Antibody variants against a DUF3795 domain-containing protein

The starting design is an antibody Fv that sits mainly on the C-terminal loops of its target, a DUF3795 domain-containing protein from Eubacteriales. All structures and binding effects here are inferred by computation, not observed in experiments.

Target: MIMPDAIPPELLAPCGMNCQVCYRHLTPRRACLGCRGGASNKPPHCRDCALKACAAERGVAFCAACSRFPCKSMAALEKTYQKRWGISLAETGRRAAAGEAEALLAGQRRRWLCTCGGVISLHDGVCSECGRPVD

Starting design: VH: QVQLVQSGAEVKKPGSSVKVSCKASGYTLDNGLLSWVRQAPGQGLEYLGYIGLGSGGTNYNEKFKGRVTITADKSTSTAYMELSSLRSEDTAVYYCARRFRPGYDSPGFVVWGQGTMVTVSS VL: DVVMTQSPLSLPVTLGQPASISCRSSQSLLDSRGNNYLNWFQQRPGQSPRRLIYKASNRASGVPDRFSGSGSGTDFTLKISRVEAEDVGVYYCMQTFPAQRTFGQGTKLEIK

Folding the sequences together gives this model.
């Protein structure tokens, strides 16, 4: 998949995940449309995501805008993403909630852009277009 | 302990197909790459292709002209390599190898299966 | 296809002495950000390969510091500062610049 000129803001999940770099969005067929899109091609844990449901119930666009942030569920997800993927969803979510989504996504576009112009998959650790590994 | 356990040795006739399995133990097949590499007797390593374990996206060595198919089944933690239209020169040990996505506090590493001998003889 | 050429193909070494293996690619493995997409693997007799070096110069986890990689672009070197008995085996370079990976022919390291 080729990196778009600008990452659509709707691809920022309530938990702070950038769905542009998600393996389900980068799938060759039946691609996920992001956490704010319809249920198309979502795994059960994304369809039934407690964080997404909680954000909707509380009327916040991001979990970081909730007065209880970070909750137990958010803290558990943050620990997993820091250990497995080397990113902070909490930091991303705080910046998005603070109105910095445009600058945040511009920075993430640069971070996840392969030298071939493709999107680097967070989960696969390779460019989705040319296959160059992050290590 | 992370291990990749491959299916047993196979003897095949020319023109047939083989499907080698690679089962992960101690973790799930949800990140990084799984690659297949072969080694003919007394020869060097030859790359066959990979699957992105997150995306399911594949890439194959064009030398095989579409004879190779790589799949993964996350529910059984098992990856597969199928090689069709077998020839005698396909006689080799077939290895699966997994490259883990580097984490925040750990570098990426590569784990290899034990190898599967495939013998193609008439 | 990116052709990887190793030299020497056979490398007899005295225990405790240094060893050096060269790998040359038919095209540059260096990207515009300064990354070299070159790995080194070791295959001991009767064993599966293991990764020693990634991105030309980074040791993989658990690899002794007597192993080092260097080089850029088309020319790369694996060095062993002091060869030990356990280092016997075949060493392969592998490029990962395009999705279609390729290996060098291998260098058989043996003790004199």

Numbering runs sequentially along each chain, not by an antibody scheme. The heavy-chain loops CDR-H1 and CDR-H2 meet target His123, Asp124 and Val126, while CDR-H3 reaches target Trp85, Gly86, Val134 and Asp135. Heavy-chain Asp30 forms a salt bridge with target Arg84. The light chain covers target Leu113, Thr115 and Cys130 through Asp135. Each mutant makes one swap in the current lead, initially this design.

Mutant 1. With heavy-chain Pro102 to Lys, predicted affinity roughly holds. This CDR-H3 proline rests against target Val134 and Asp135, whereas lysine only grazes target Lys83. The proline's contacts seem to contribute little here, and the swap is not kept.

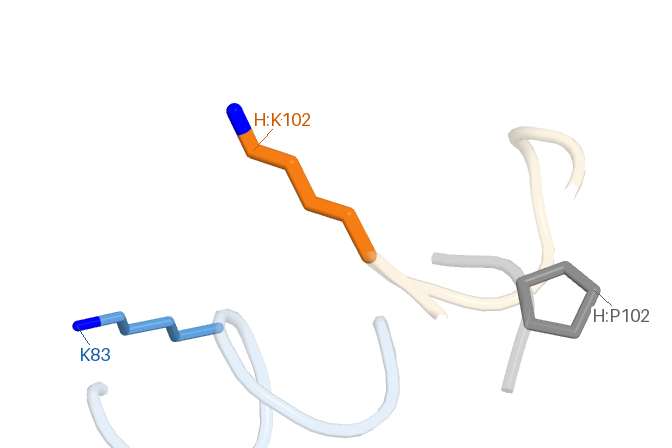
Heavy-chain Pro102 to Lys near target Lys83, with the old binder overlaid on the new pose, the old side chain gray, the new one orange and target residues blue. Dashes in these pictures mark polar contacts in a single prediction; the discussion ignores those that don't recur across predictions.

Mutant 2. The likely effect of heavy-chain Tyr104 to Arg is that binding gets neither stronger nor weaker. Both side chains lie against target Gly86, suggesting that this CDR-H3 contact does not require a ring. Tyrosine stays.

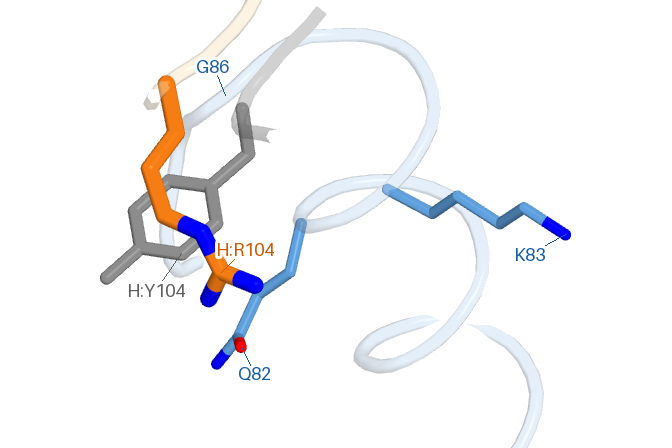
Heavy-chain Tyr104 to Arg, with target Gln82, Lys83 and Gly86.

Mutant 3. Incorporating heavy-chain Asn31 to Phe is predicted to boost affinity greatly. In CDR-H1, asparagine contacts target Trp85 and His123; phenylalanine keeps both and adds Tyr23 and Arg84. A nonpolar ring plausibly suits this aromatic cluster better than a small amide. Nearby hydrogen bonds rearrange, and heavy-chain Tyr104 gains a backbone bond to target Arg84. This becomes the current lead.

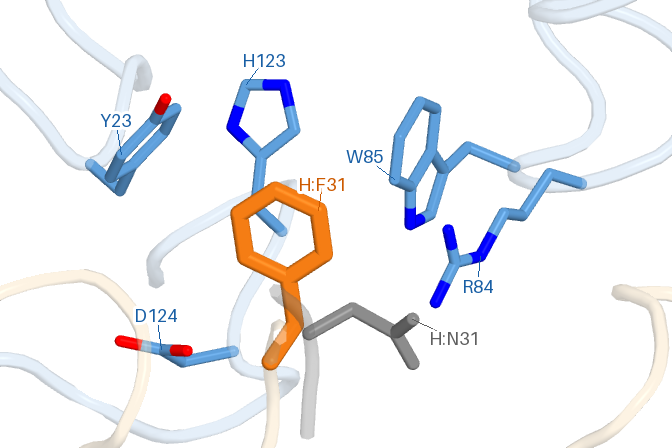
Heavy-chain Asn31 to Phe, with target Tyr23, Arg84, Trp85 and His123.

Mutant 4. Swapped into the current lead, heavy-chain Gly108 to Tyr strongly boosts modelled binding. Glycine offers a backbone hydrogen bond to target Asp135, while tyrosine lies against both Val134 and Asp135, probably filling unused space beside CDR-H3. Heavy-chain Tyr50, Ser55 and Arg99 also gain contacts with target Gly131, Thr27 and Pro133, respectively. The swap is carried forward.

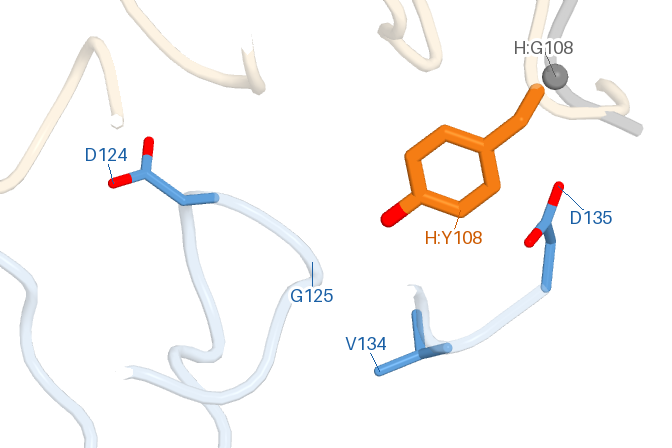
Heavy-chain Gly108 to Tyr, with target Val134 and Asp135.

Mutant 5. As a result of heavy-chain Gly57 to Phe, predicted affinity decreases sharply. This CDR-H2 glycine only brushes target Pro28. The ring reaches target Val126 and Ser128, but heavy-chain Ser55 loses its hydrogen bond to target Thr27. The added packing may come at the cost of loop shape.

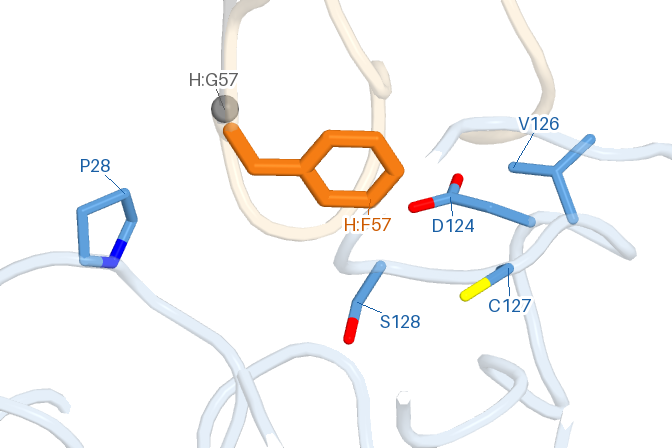
Heavy-chain Gly57 to Phe, with target Pro28, Val126 and Ser128.

Mutant 6. The expected effect of light-chain Asp31 to Leu is much weaker binding. The CDR-L1 aspartate hydrogen-bonds to target Thr115. Leucine's side chain cannot do so and lies against target Arg132 instead, while other light-chain contacts fall away. The polar bond probably helps seat this chain.

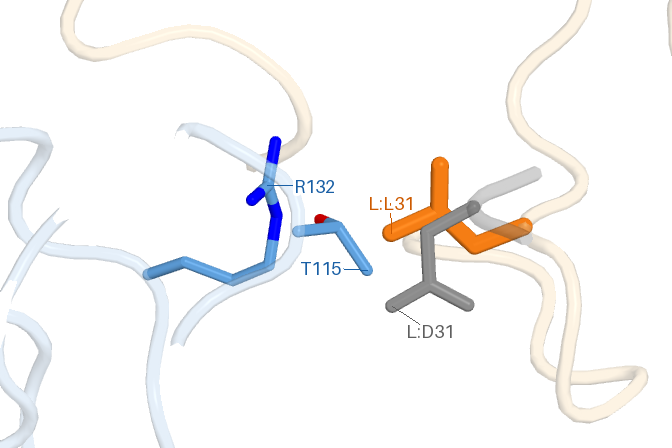
Light-chain Asp31 to Leu, with target Thr115 and Arg132.

Mutant 7. Incorporating heavy-chain Phe31 to Tyr is predicted to reduce affinity greatly. The ring gives up target Tyr23, Trp85 and His123 for Arg84 alone. The aromatic cluster apparently has no suitable place for the added hydroxyl, so even a conservative swap can be costly.

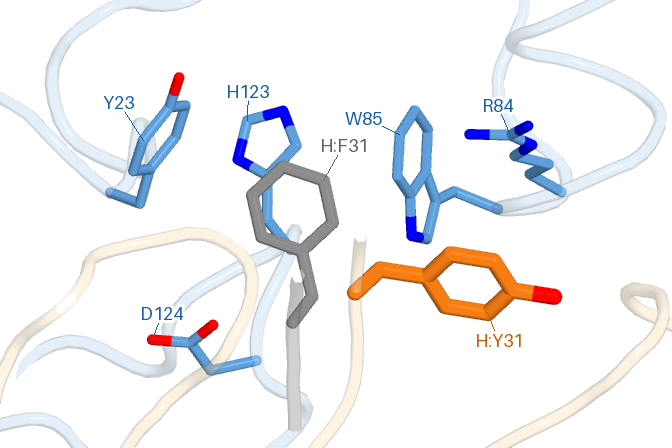
Heavy-chain Phe31 to Tyr, with target Tyr23, Arg84, Trp85 and His123.

Mutant 8. In the current lead, heavy-chain Gly54 to Val severely impairs computed binding. This CDR-H2 glycine bonds through its backbone to target Asp124. Valine instead meets target Tyr23 and His123, the pose shifts, and heavy-chain Phe31 loses its aromatic partners. The two side chains seem to compete for space.

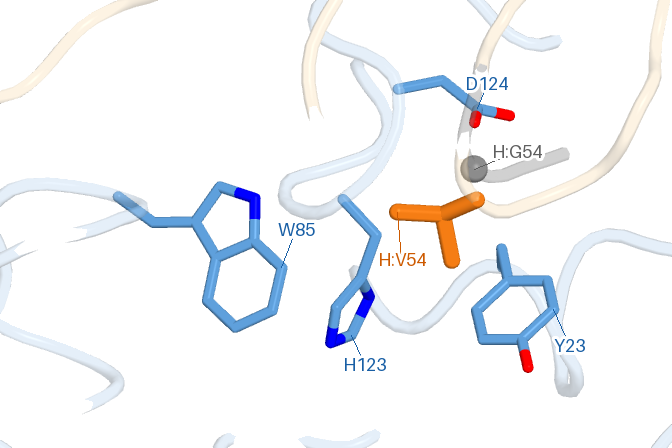
Heavy-chain Gly54 to Val near target Tyr23, Trp85, His123 and Asp124, with the old binder overlaid on the new pose.

Mutant 9. As a result of heavy-chain Ser55 to Gly, predicted affinity falls steeply. Serine touches target Leu26 and makes backbone hydrogen bonds to Thr27 and Asp124; glycine keeps only the Asp124 bond. Less packing and a more flexible CDR-H2 could both contribute.

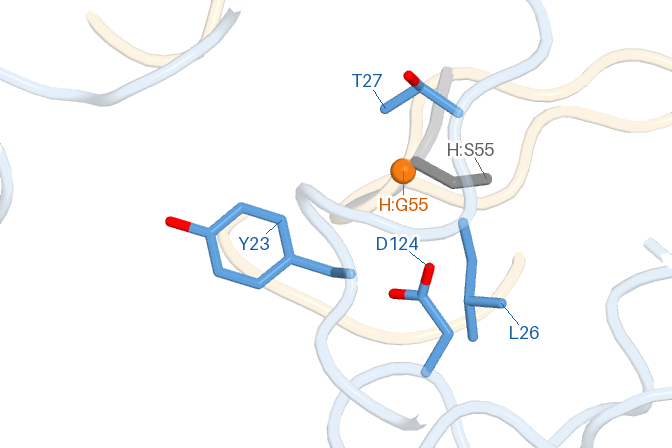
Heavy-chain Ser55 to Gly, with target Leu26, Thr27 and Asp124.

Mutant 10. The expected effect of heavy-chain Tyr108 to Arg is that binding gets weaker. Arginine scarcely reaches target Val134 and Asp135, where tyrosine sits closely, and it forms no salt bridge with that aspartate. A broad ring appears more useful here than an opposite charge.

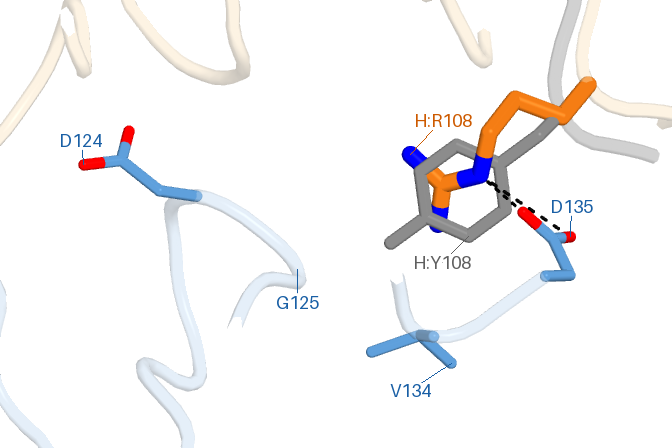
Heavy-chain Tyr108 to Arg, with target Val134 and Asp135.

Mutant 11. Incorporating heavy-chain Leu53 to Arg greatly reduces predicted affinity. Either residue only skims target Asp124, so direct contacts do not explain the result. The effect may be indirect, since heavy-chain Ser55 and Tyr104 lose their hydrogen bonds to target Thr27 and Arg84, respectively.

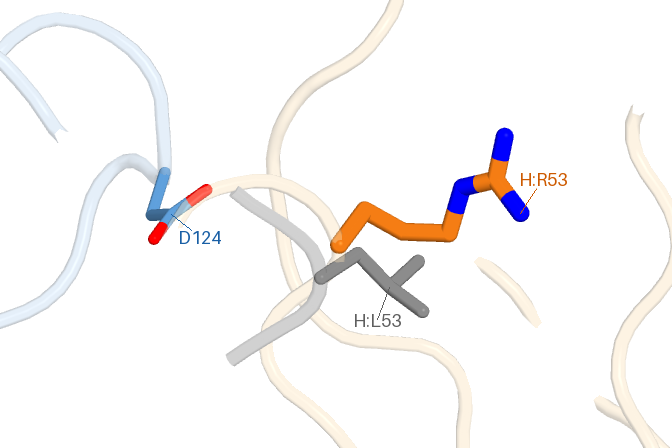
Heavy-chain Leu53 to Arg, with target Asp124.

Mutant 12. Swapped into the current lead, heavy-chain Gly32 to Lys badly impairs modelled binding. Glycine's backbone bonds to target Asp124; lysine leans on that residue and bonds to the backbone of target His123 instead. The bonds to target Thr27 and Arg84 are again lost, suggesting that bulk in CDR-H1 here disturbs neighbouring loops.

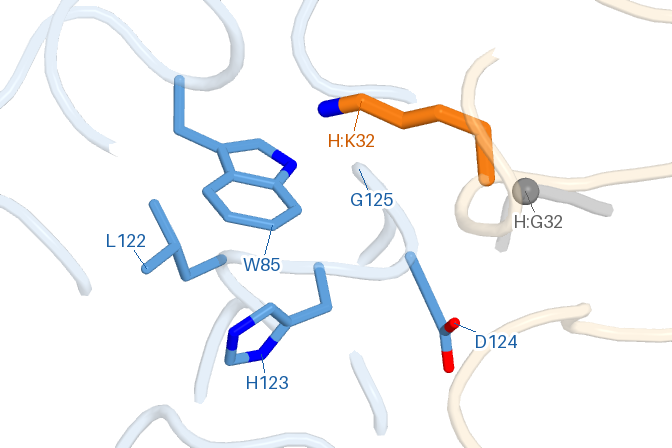
Heavy-chain Gly32 to Lys, with target His123 and Asp124.

Mutant 13. With heavy-chain Pro102 to Tyr, predicted affinity decreases. In the current lead, proline makes only glancing contact with target Arg84, and tyrosine finds no stable partner. Light-chain Asp31 loses its bond to target Thr115, but the local contacts offer no clear cause.

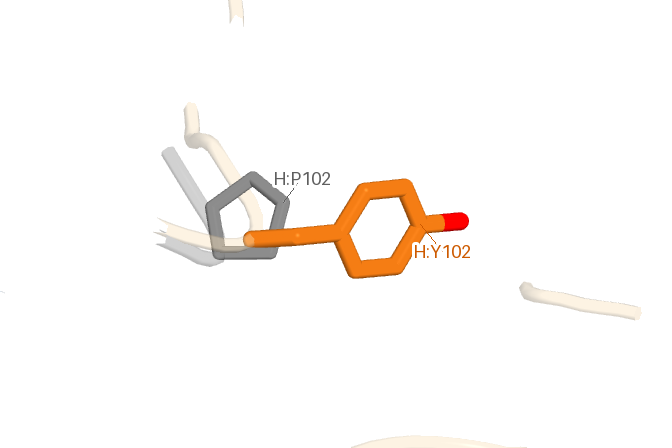
Heavy-chain Pro102 to Tyr, with no target residue near enough to draw.

Mutant 14. The predicted effect of heavy-chain Tyr50 to Thr is much weaker binding. This CDR-H2 tyrosine rests against target Gly131. The mutant cannot be placed reliably on the target, so its contacts are unknown, and a supporting role for the large ring remains a conjecture.

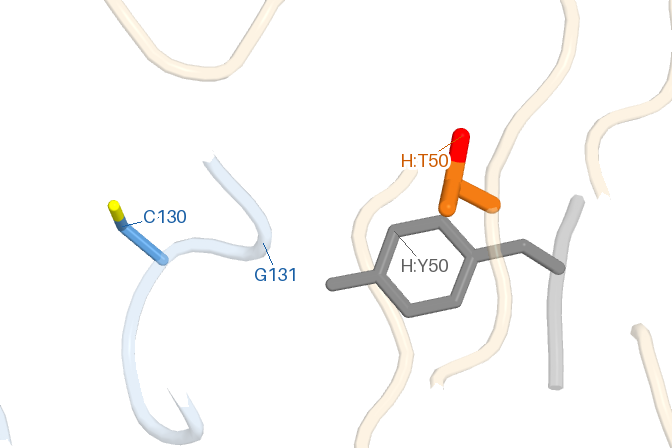
Heavy-chain Tyr50 to Thr, with target Cys130 and Gly131.

Mutant 15. Incorporating heavy-chain Phe31 to Gly is expected to reduce affinity sharply. Without the ring, contact with target Tyr23 disappears and little remains with Trp85 and His123. This supports the idea that the aromatic cluster needs filling.

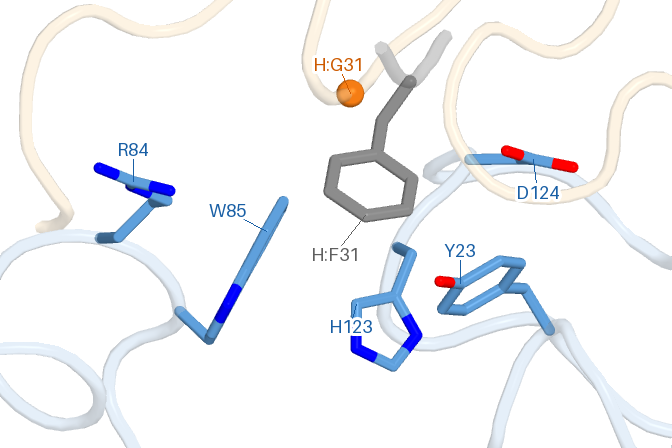
Heavy-chain Phe31 to Gly, with target Tyr23, Trp85 and His123.

Mutant 16. In the current lead, heavy-chain Gly54 to Ser severely impairs predicted binding. Serine retains the backbone bond to target Asp124 but, like valine, takes over target Tyr23 and His123 from heavy-chain Phe31 as the pose moves. Even a small side chain seems too much here.

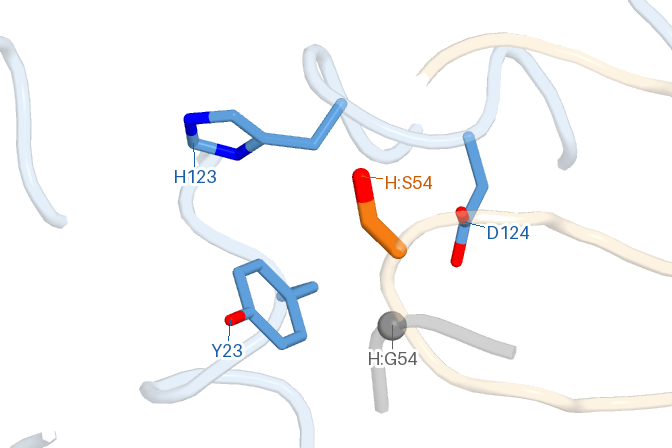
Heavy-chain Gly54 to Ser, with target Tyr23, His123 and Asp124.

Mutant 17. As a result of heavy-chain Gly52 to Leu, predicted affinity increases. Glycine hardly contacts target Asp124, whereas leucine extends from CDR-H2 onto target Val126 and Ser128, plausibly burying nonpolar surface. Heavy-chain Phe31 regains target Arg84, although heavy-chain Tyr50 leaves target Gly131. The swap is kept.

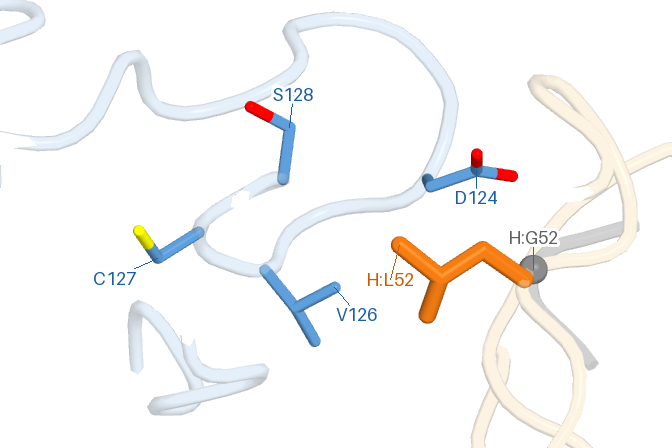
Heavy-chain Gly52 to Leu, with target Asp124, Val126 and Ser128.

The best design of the series combines heavy-chain Asn31 to Phe, Gly52 to Leu and Gly108 to Tyr. It is predicted to bind far better than the start, with a confidently modelled interface.

Final design: VH: QVQLVQSGAEVKKPGSSVKVSCKASGYTLDFGLLSWVRQAPGQGLEYLGYILLGSGGTNYNEKFKGRVTITADKSTSTAYMELSSLRSEDTAVYYCARRFRPGYDSPYFVVWGQGTMVTVSS VL: DVVMTQSPLSLPVTLGQPASISCRSSQSLLDSRGNNYLNWFQQRPGQSPRRLIYKASNRASGVPDRFSGSGSGTDFTLKISRVEAEDVGVYYCMQTFPAQRTFGQGTKLEIK

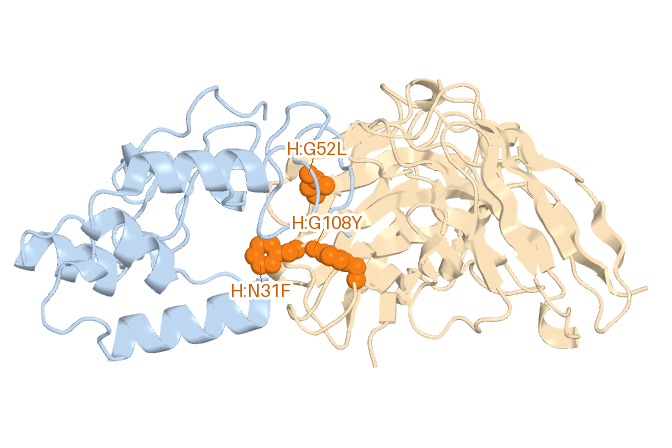
The final complex, with the target pale blue, the binder pale orange and side chains that differ from the start as orange spheres.

For this target, the predictions favor packing at three sites: phenylalanine at heavy-chain 31 against target Tyr23, Trp85 and His123; tyrosine at heavy-chain 108 against target Val134 and Asp135; and leucine at heavy-chain 52 against target Val126 and Ser128. Reaching a patch is not sufficient, since phenylalanine at heavy-chain 57 touches that last pair and fares much worse.

The predictions also favor preserving the polar contacts of light-chain Asp31 with target Thr115 and of heavy-chain Ser55 with target Thr27 and Asp124. Heavy-chain 32 and 54, whose backbones bond to target Asp124, do best as glycine. Heavy-chain Tyr50, Leu53 and Pro102 are worth retaining, though the reasons are less clear. The swaps to avoid are those that remove, hydroxylate or crowd the heavy-chain Phe31 ring, and those that add a positive charge simply because a target aspartate is nearby.